Biochemist: This site poses a mixed chemical problem. An aromatic residue, F14, sits on a loop beside G15, with V83 and L53 offering smaller greasy patches. Around them are acids (E80, E84, D87, D115) and a lysine, K116. A binder has to cover the greasy parts while giving the charges suitable partners. The target is a PLAT domain-containing protein from Ostreidae, the oyster family, and the sequence here may be only one domain of it.
Target sequence: MAIFHIKVTTGKKFGGSTQANVYIVLYGEQGSSGRIQLRNMASDSRDDENFQLGQTDEFIIESKDIGNLQKINIGHDNMEAGVESADWFLEKVEVTCPHDNASWQFPCNDWLAMDKGDGRIDRDLYPQPF
The binder is a nanobody, numbered sequentially along the chain.
Starting nanobody: QVQLVESGGSLVQPGGSLRLSCAASGRTSSIRDVGWFRQAPGKEREFVAAIRWSSGITNYADSAKGRFTLSRDNTKNTVYLQMNSLKPDDTAVYYCAALAKFRDGGTLYSEEYWGQGTQVTVSS

This is the structural model for those sequences.
């Protein structure tokens, strides 16, 4: 079992905060984490203030050992309840595996929205140098 | 259509306080977010603060955190930006903006609406 610290930074674009459910998949040399919803274990999802404009949120996930990361997929389910918006402007995702002293950065700087950008609500991101 | 009217911009001394108002009218039920932006001469427009209309959750730029407070009057379709501990660097035209979502048939689409701006000047 491996522990990953996931930092997700929502960009400072007007309307870029999301209330949708957000999911990640980590793809490593030895397999994938599977699809994992990003939520705080200590907080109720109905009262969650994650993924707000200009905010960095941190999540801790467990996965089987998948080796060094080759890419991630990050996205949301586009669920809108009442007057809420699912549109999300993602700045970046940062992943750390503290046990292996390994870190990866995945820049995005694009919309995950059906009516903005390229219309995608999920995206494959590749690691970039810090 | 959504119309936004800002008010409250003025000349104040450093360390002073000012409260900006943004009154929304028209199809206000379509508003999802309201925010404040500012633009100093020769600079790009920058985000200051935003409030999610339904939840009341607020977000602030780093330059505004701890000094500015954004609030909504639920009965008047009005958003307030309370600015405290003002500095000369806060001098700018402050714009109110609203993001609205509309449904045409089964399709959602977004519209941005902007006020005309209100001048804030912080000078001794």
């Amino acid at each position: 079992m491996a522990i990953f610290h996931i930092k997700v930074t929502t960009g400072k674009k007007f309307g870029g905060s999301t209330q949708a459910n957000v999911y990640i998949v980590l793809y490593g040399e030895q397999g994938s984490s599977g699809r994992i919803q990003l939520r705080n274990m200590a907080s109720d999802s109905r009262d969650d203030e994650n993924f707000q404009l200009g905010q960095t949120d941190e999540f801790i996930i467990e996965s089987k050992d998948i080796g060094n990361l080759q890419k991630i997929n990050i996205g949301h389910d586009n669920m809108e309840a009442g007057v809420e918006s699912a549109d999300w402007f993602l700045e970046k995702v940062e992943v750390t595996c503290p046990h292996d002293n390994a870190s990866w950065q995945f820049p995005c700087n694009d919309w995950l929205a059906m009516d903005k950008g390229d219309g995608r609500i999920d995206r494959d991101l590749y690691p970039q140098p810090f | 259509q959504v119309q936004l009217v800002e008010s409250g911009g003025s000349l104040v001394q450093p360390g002073g306080s000012l409260r900006l108002s943004c009154a929304a009218s028209g199809r206000t039920s379509s508003i999802r977010d309201v925010g404040w932006f500012r633009q100093a001469p020769g600079k790009e427009r920058e985000f200051v603060a935003a409030i999610r209309w339904s939840s009341g959750i607020t977000n602030y730029a780093d330059s505004a955190k701890g000094r500015f407070t954004l609030s909504r009057d639920n009965t008047k379709n009005t958003v307030y930006l309370q600015m405290n501990s003002l500095k000369p660097d806060d001098t700018a035209v402050y714009y109110c903006a609203a993001l609205a979502k509309f449904r045409d048939g089964g399709t959602l689409y977004s519209e941005e609406y902007w006020g005309q701006g209100t001048q804030v000047t912080v000078s001794s």

Structural biologist: Both the structures and the verdicts on binding here are computed, taken from modelled interfaces rather than measured in a lab. In the starting model, binder F37, D33, A97 and L99 pack on target F14. Binder R52 pairs with E84, and K101 with D87 and D115.

Biochemist: Start with A97V+S110P, both in CDR3. One enlarges a small side chain; the other swaps a hydroxyl for a proline ring. What happens?

Structural biologist: The pair is predicted to impair binding, so the start remains the running best. A97 packs on target F14, and S110 hydrogen-bonds to D115 and K116. The model places neither replacement reliably. Proline has no hydroxyl to replace serine's, which may contribute, but the two effects can't be separated.

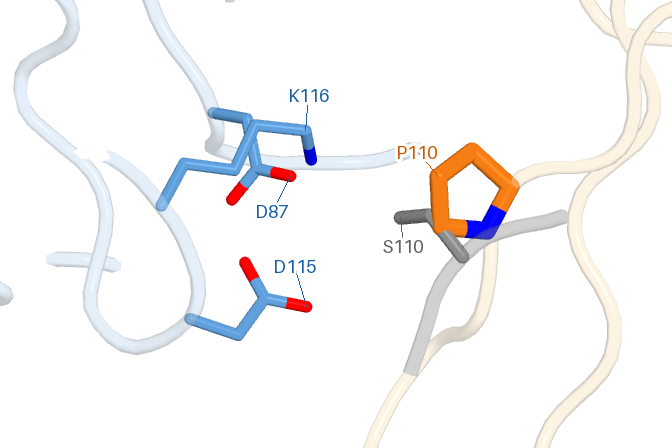
S110P in close-up with target D87, D115 and K116; the old side chain is gray, the new one orange and the target's residues blue. Throughout, dashed lines are the polar contacts of just the one model drawn; only those that persist from model to model count as bonds in the text.

Biochemist: Next is R32T+L99F. CDR1 loses a long, charged side chain, and CDR3 trades an aliphatic one for an aromatic.

Structural biologist: Predicted affinity decreases, and the start is kept. R32 packs on target V83 and hydrogen-bonds to its backbone, while L99 packs on F14 and G15. Neither new side chain has a trustworthy position. Threonine is probably too short to do arginine's job, though the phenylalanine could also be at fault.

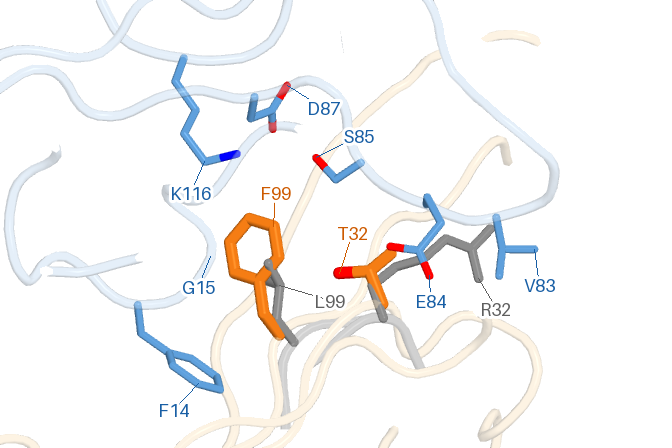
R32T and L99F in close-up, with target F14, G15, V83, E84, S85, D87 and K116.

Biochemist: In CDR2, S54N replaces a small hydroxyl side chain with a larger amide. Does that help?

Structural biologist: Yes, the substitution is predicted to improve binding, and S54N joins the running best. The contacts don't explain it. S54 packs on target V83 and hydrogen-bonds to E84, whereas N54 only grazes both. L99 also loses its packing on G15.

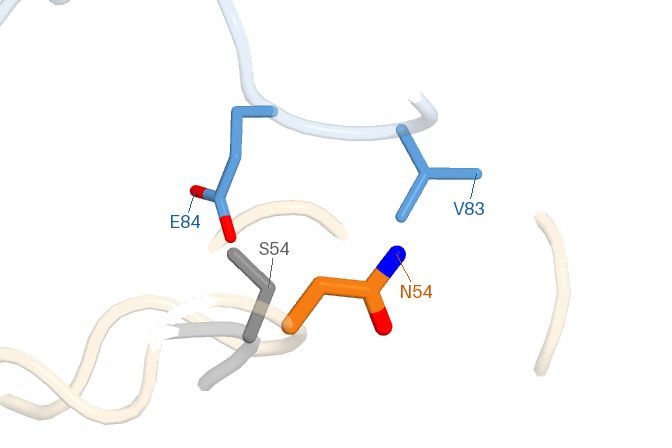
S54N in close-up, with target V83 and E84.

Biochemist: What about A97G alone, which strips CDR3 position 97 of its methyl group?

Structural biologist: The modelled interaction gets weaker, so A97 stays. Alanine packs on target F14; glycine has only marginal contact with it. Binder E112 now packs on F14, but evidently that doesn't compensate. The lost methyl is a plausible reason, since this is the only substitution in the step.

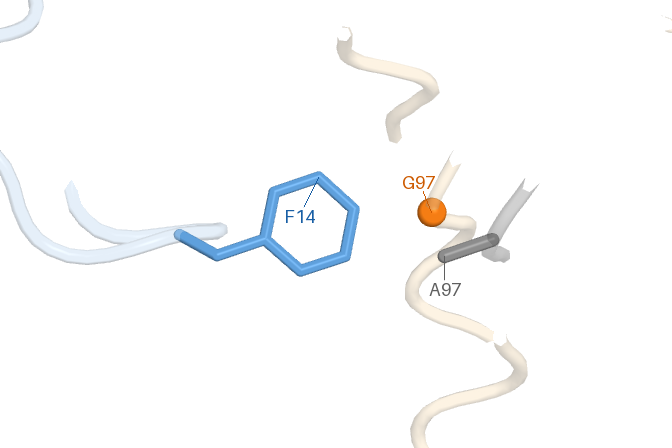
A97G in close-up, with target F14.

Biochemist: And S110Y, putting a large aromatic side chain in place of a small polar one in CDR3?

Structural biologist: It is expected to reduce affinity by a large margin, and S110 is retained. The serine's side chain hydrogen-bonds to target D115 and K116, and its backbone also bonds to D115. Y110 has no dependable placement. Tyrosine is much bulkier, so it may simply not fit where serine does.

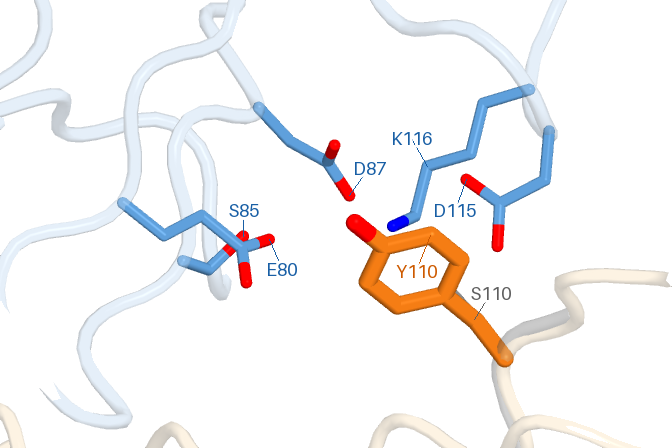
S110Y laid onto the earlier design's pose, with target E80, S85, D87, D115 and K116.

Biochemist: Now L99Y+T107I, both in CDR3. Leucine becomes an aromatic with a hydroxyl, and threonine becomes purely aliphatic.

Structural biologist: The modelled interface improves, and both substitutions are carried forward. L99 packs on target F14 alone; Y99 packs on F14, G15, D87 and K116 and hydrogen-bonds to D87. Tyrosine's mix of ring and hydroxyl seems to suit this greasy and polar spot. Residue 107 has no steady target contact before or after, so its share is unknown.

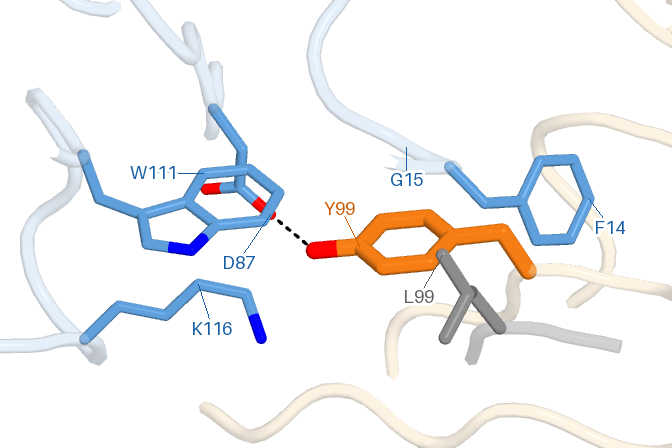
L99Y in close-up, with target F14, G15, D87, W111 and K116.

Biochemist: Consider R32K+N54I+Y99L. CDR1 keeps its positive charge, CDR2 gains a greasy side chain, and position 99 returns to leucine.

Structural biologist: This trio is predicted to impair binding, and the running best stands. K32 hydrogen-bonds to the backbone of target V83 and packs on V83 and S85, and I54 packs on V83. L99, however, keeps only F14 of tyrosine's contacts. Leucine can't hydrogen-bond to D87, a likely part of the loss, though the step doesn't isolate it.

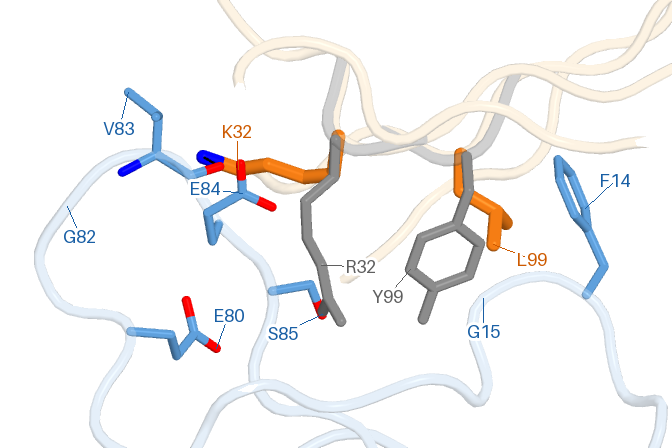
Y99L and R32K in close-up, with target F14, G15, E80, G82, V83, E84 and S85.

Biochemist: V34Y+A97G pairs a larger aromatic in CDR1 with the glycine in CDR3 seen earlier. How does it fare on this background?

Structural biologist: Predicted affinity increases, and both substitutions enter the running best. The direct contacts offer little explanation: Y34, like V34, only brushes target F14, and G97 again gives up alanine's packing there. Binder W114 now packs on F14, while R52 loses its salt bridge with E80. Glycine alone lost on an earlier background, so its effect may depend on its surroundings.

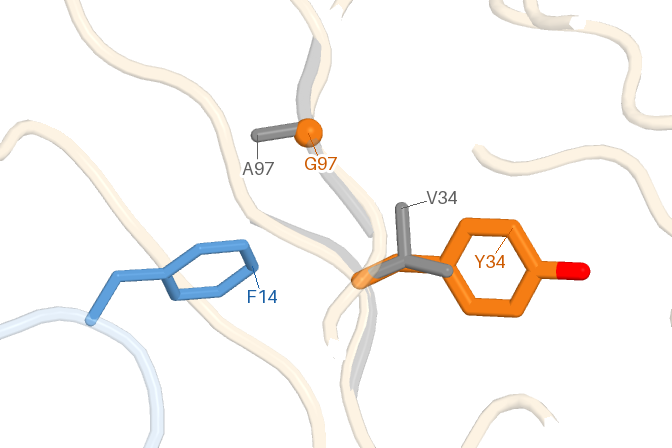
A97G and V34Y in close-up, with target F14.

Biochemist: Then A50V, a modest gain in greasy bulk in CDR2.

Structural biologist: Predicted affinity is essentially unchanged, so A50 stays. Alanine only skims target L53, while V50 packs on F14, and K101 now packs on S85. The added greasy contact appears too small to matter by itself.

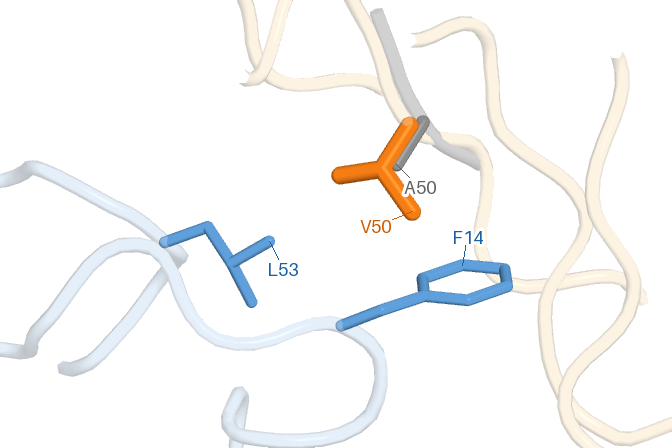
A50V in close-up, with target F14 and L53.

Biochemist: D33F exchanges an acid in CDR1 for a large aromatic. Which way does it go?

Structural biologist: Neither: the modelled interaction is about as strong as before, and D33 is kept. D33 packs on target F14; F33 covers both F14 and G15. R52 regains a salt bridge with E84, but Y99 loses its packing on D87. Gains and losses may roughly cancel.

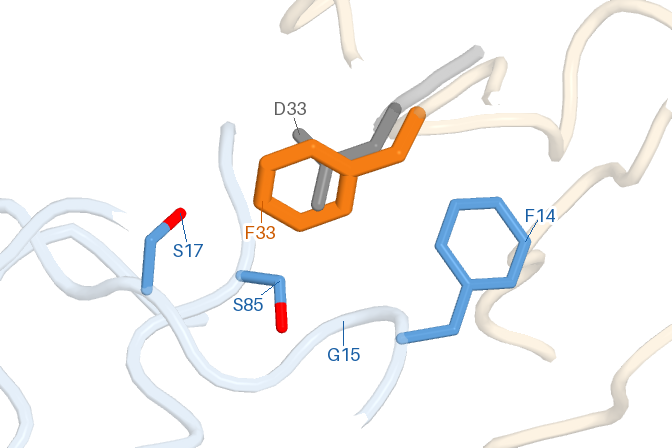
D33F in close-up, with target F14, G15, S17 and S85.

Biochemist: What of S30N+Y99L+L108I? That is a polar swap in CDR1, leucine again at 99, and one aliphatic for another at 108.

Structural biologist: The modelled interface deteriorates badly, and none of the three is kept. N30, like S30, has no steady target contact, and I108 touches D115 as faintly as L108 does. The clear change is at 99, where leucine keeps F14 but loses G15, D87 and K116. Losing tyrosine's polar contact is the likeliest reason, but the others aren't excluded.

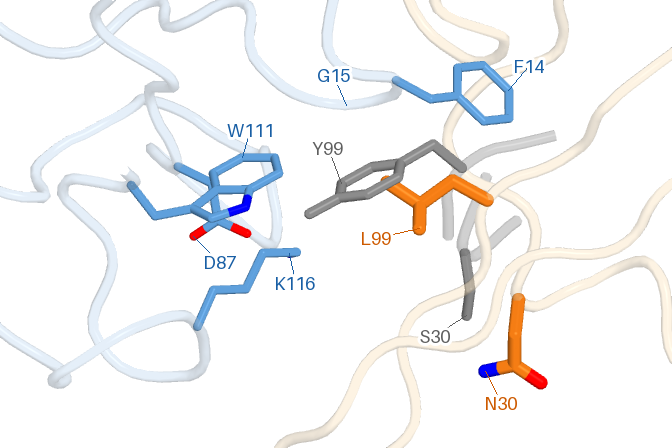
Y99L and S30N in close-up, with target F14, G15, D87, W111 and K116.

Biochemist: D33F+Y34V+A50V combines two substitutions already seen singly with a return to valine at 34.

Structural biologist: Together they are expected to enhance affinity, and all three are carried forward. F33 packs on target F14 and G15, and V50 packs on F14, while V34 barely reaches it. R52 gains a salt bridge with E84. D33F and A50V each made no real difference alone, so the benefit may come from the combination or from V34; the step can't say which.

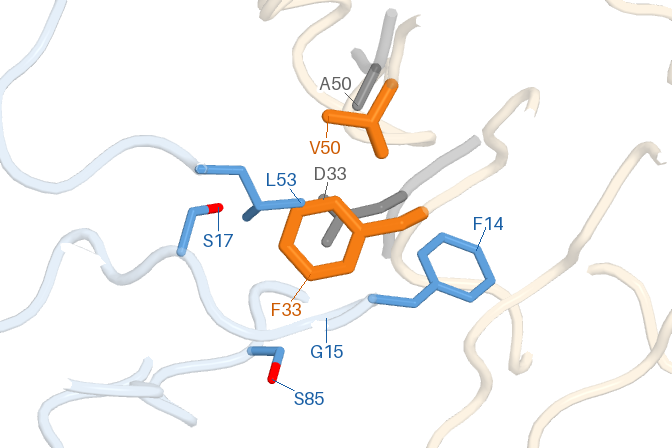
D33F and A50V in close-up, with target F14, G15, S17, L53 and S85.

Biochemist: Next, N59L+Y99R: an amide becomes greasy in CDR2, and an aromatic becomes a positive charge in CDR3.

Structural biologist: Predicted affinity drops sharply, leaving the running best unchanged. N59 packs on target Q52 and L53 and hydrogen-bonds to L53's backbone. Y99 packs on F14, G15 and K116 and hydrogen-bonds to D87. Neither replacement is placed with confidence. Leucine can't make asparagine's hydrogen bond, which may be part of the damage.

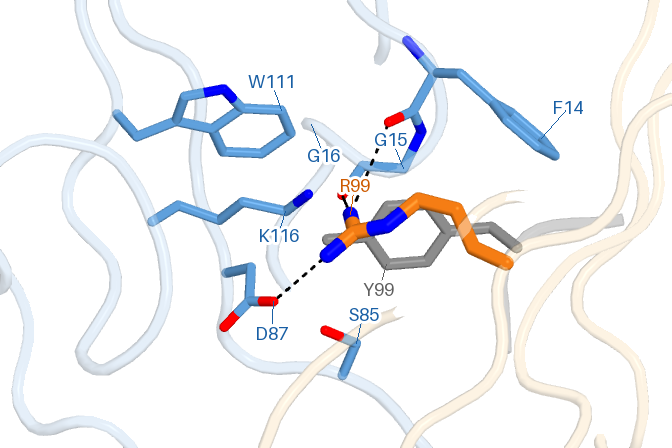
Y99R in close-up, with target F14, G15, G16, S85, D87, W111 and K116.

Biochemist: And R32M+F33T+G97N? CDR1 loses a charge and an aromatic ring, while CDR3 gains a polar side chain.

Structural biologist: Binding is predicted to be much weaker, so R32, F33 and G97 remain. R32 hydrogen-bonds to the backbone of target V83 and packs on V83, E84 and S85; F33 packs on F14 and G15. The model can't settle any of the three new side chains. Methionine lacks arginine's charge and hydrogen-bonding ability, one possible cause among several.

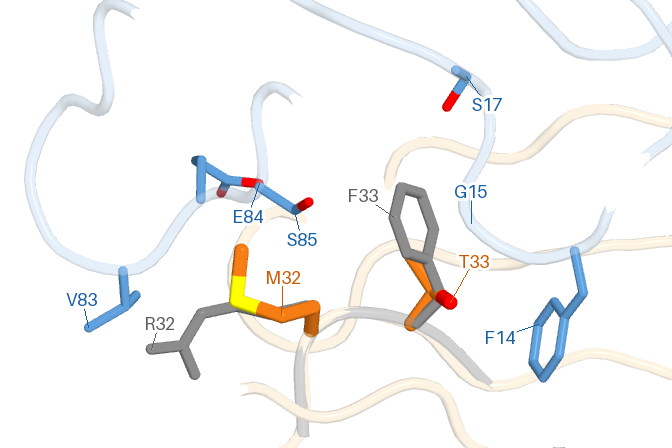
R32M and F33T laid onto the earlier design's pose, with target F14, G15, S17, V83, E84 and S85.

Biochemist: N54V+G97Q puts a greasy side chain in CDR2 and a long amide in CDR3. What is the result?

Structural biologist: The pair is predicted to impair binding severely, and neither is adopted. N54 packs on target V83, but V54 only grazes V83 and E84. Q97 does pack on F14, yet W114 loses its own packing there. These shifts don't obviously account for so large a fall.

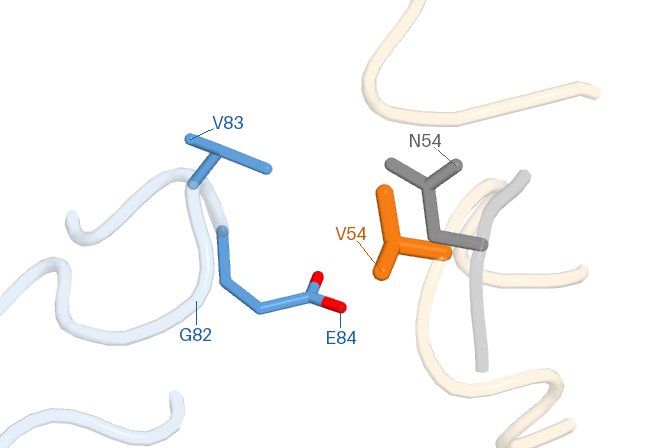
N54V in close-up, with target G82, V83 and E84.

Biochemist: Which design stands at the end?

Structural biologist: The one carrying D33F, A50V, S54N, A97G, L99Y and T107I, with V34 as at the start. Its predicted binding is far better than the starting design's.
Final nanobody: QVQLVESGGSLVQPGGSLRLSCAASGRTSSIRFVGWFRQAPGKEREFVAVIRWNSGITNYADSAKGRFTLSRDNTKNTVYLQMNSLKPDDTAVYYCGAYAKFRDGGILYSEEYWGQGTQVTVSS

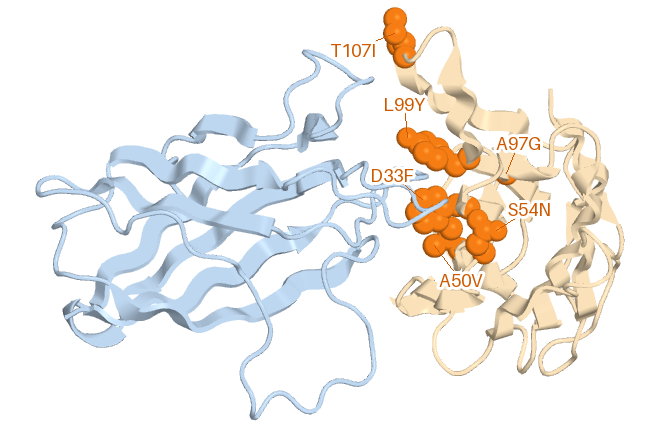
The whole final complex, with the target pale blue, the binder pale orange, and the side chains that differ from the start as orange spheres.

Biochemist: So what does this target want from a binder?

Structural biologist: The predictions favor greasy and aromatic cover over target F14, edged with well-placed polar and charged groups. At 99, tyrosine does best, joining F14 to D87; leucine, phenylalanine and arginine all appear in losing sets, though always with other changes. F33 and V50 add cover on F14, but their value shows only in combination.

At 110, keep serine for D115 and K116: tyrosine fails there alone, and proline fails in a pair. At 32, arginine is the safest choice near V83, since threonine, lysine and methionine all sit in losing groups. N59 likewise looks worth keeping for L53, on the evidence of one paired step.

At 54, asparagine beats serine for reasons the contacts don't reveal, and the sets with isoleucine or valine lose. Position 97 favors something small: alanine or glycine, depending on the background, while valine, asparagine and glutamine appear only in losing sets.

R52 and K101 are never varied, but their positive charges match the acids they meet: E84 for R52, D87 and D115 for K101. Avoid giving up those pairings, crowding position 110, or assuming that more greasy contact always means tighter predicted binding.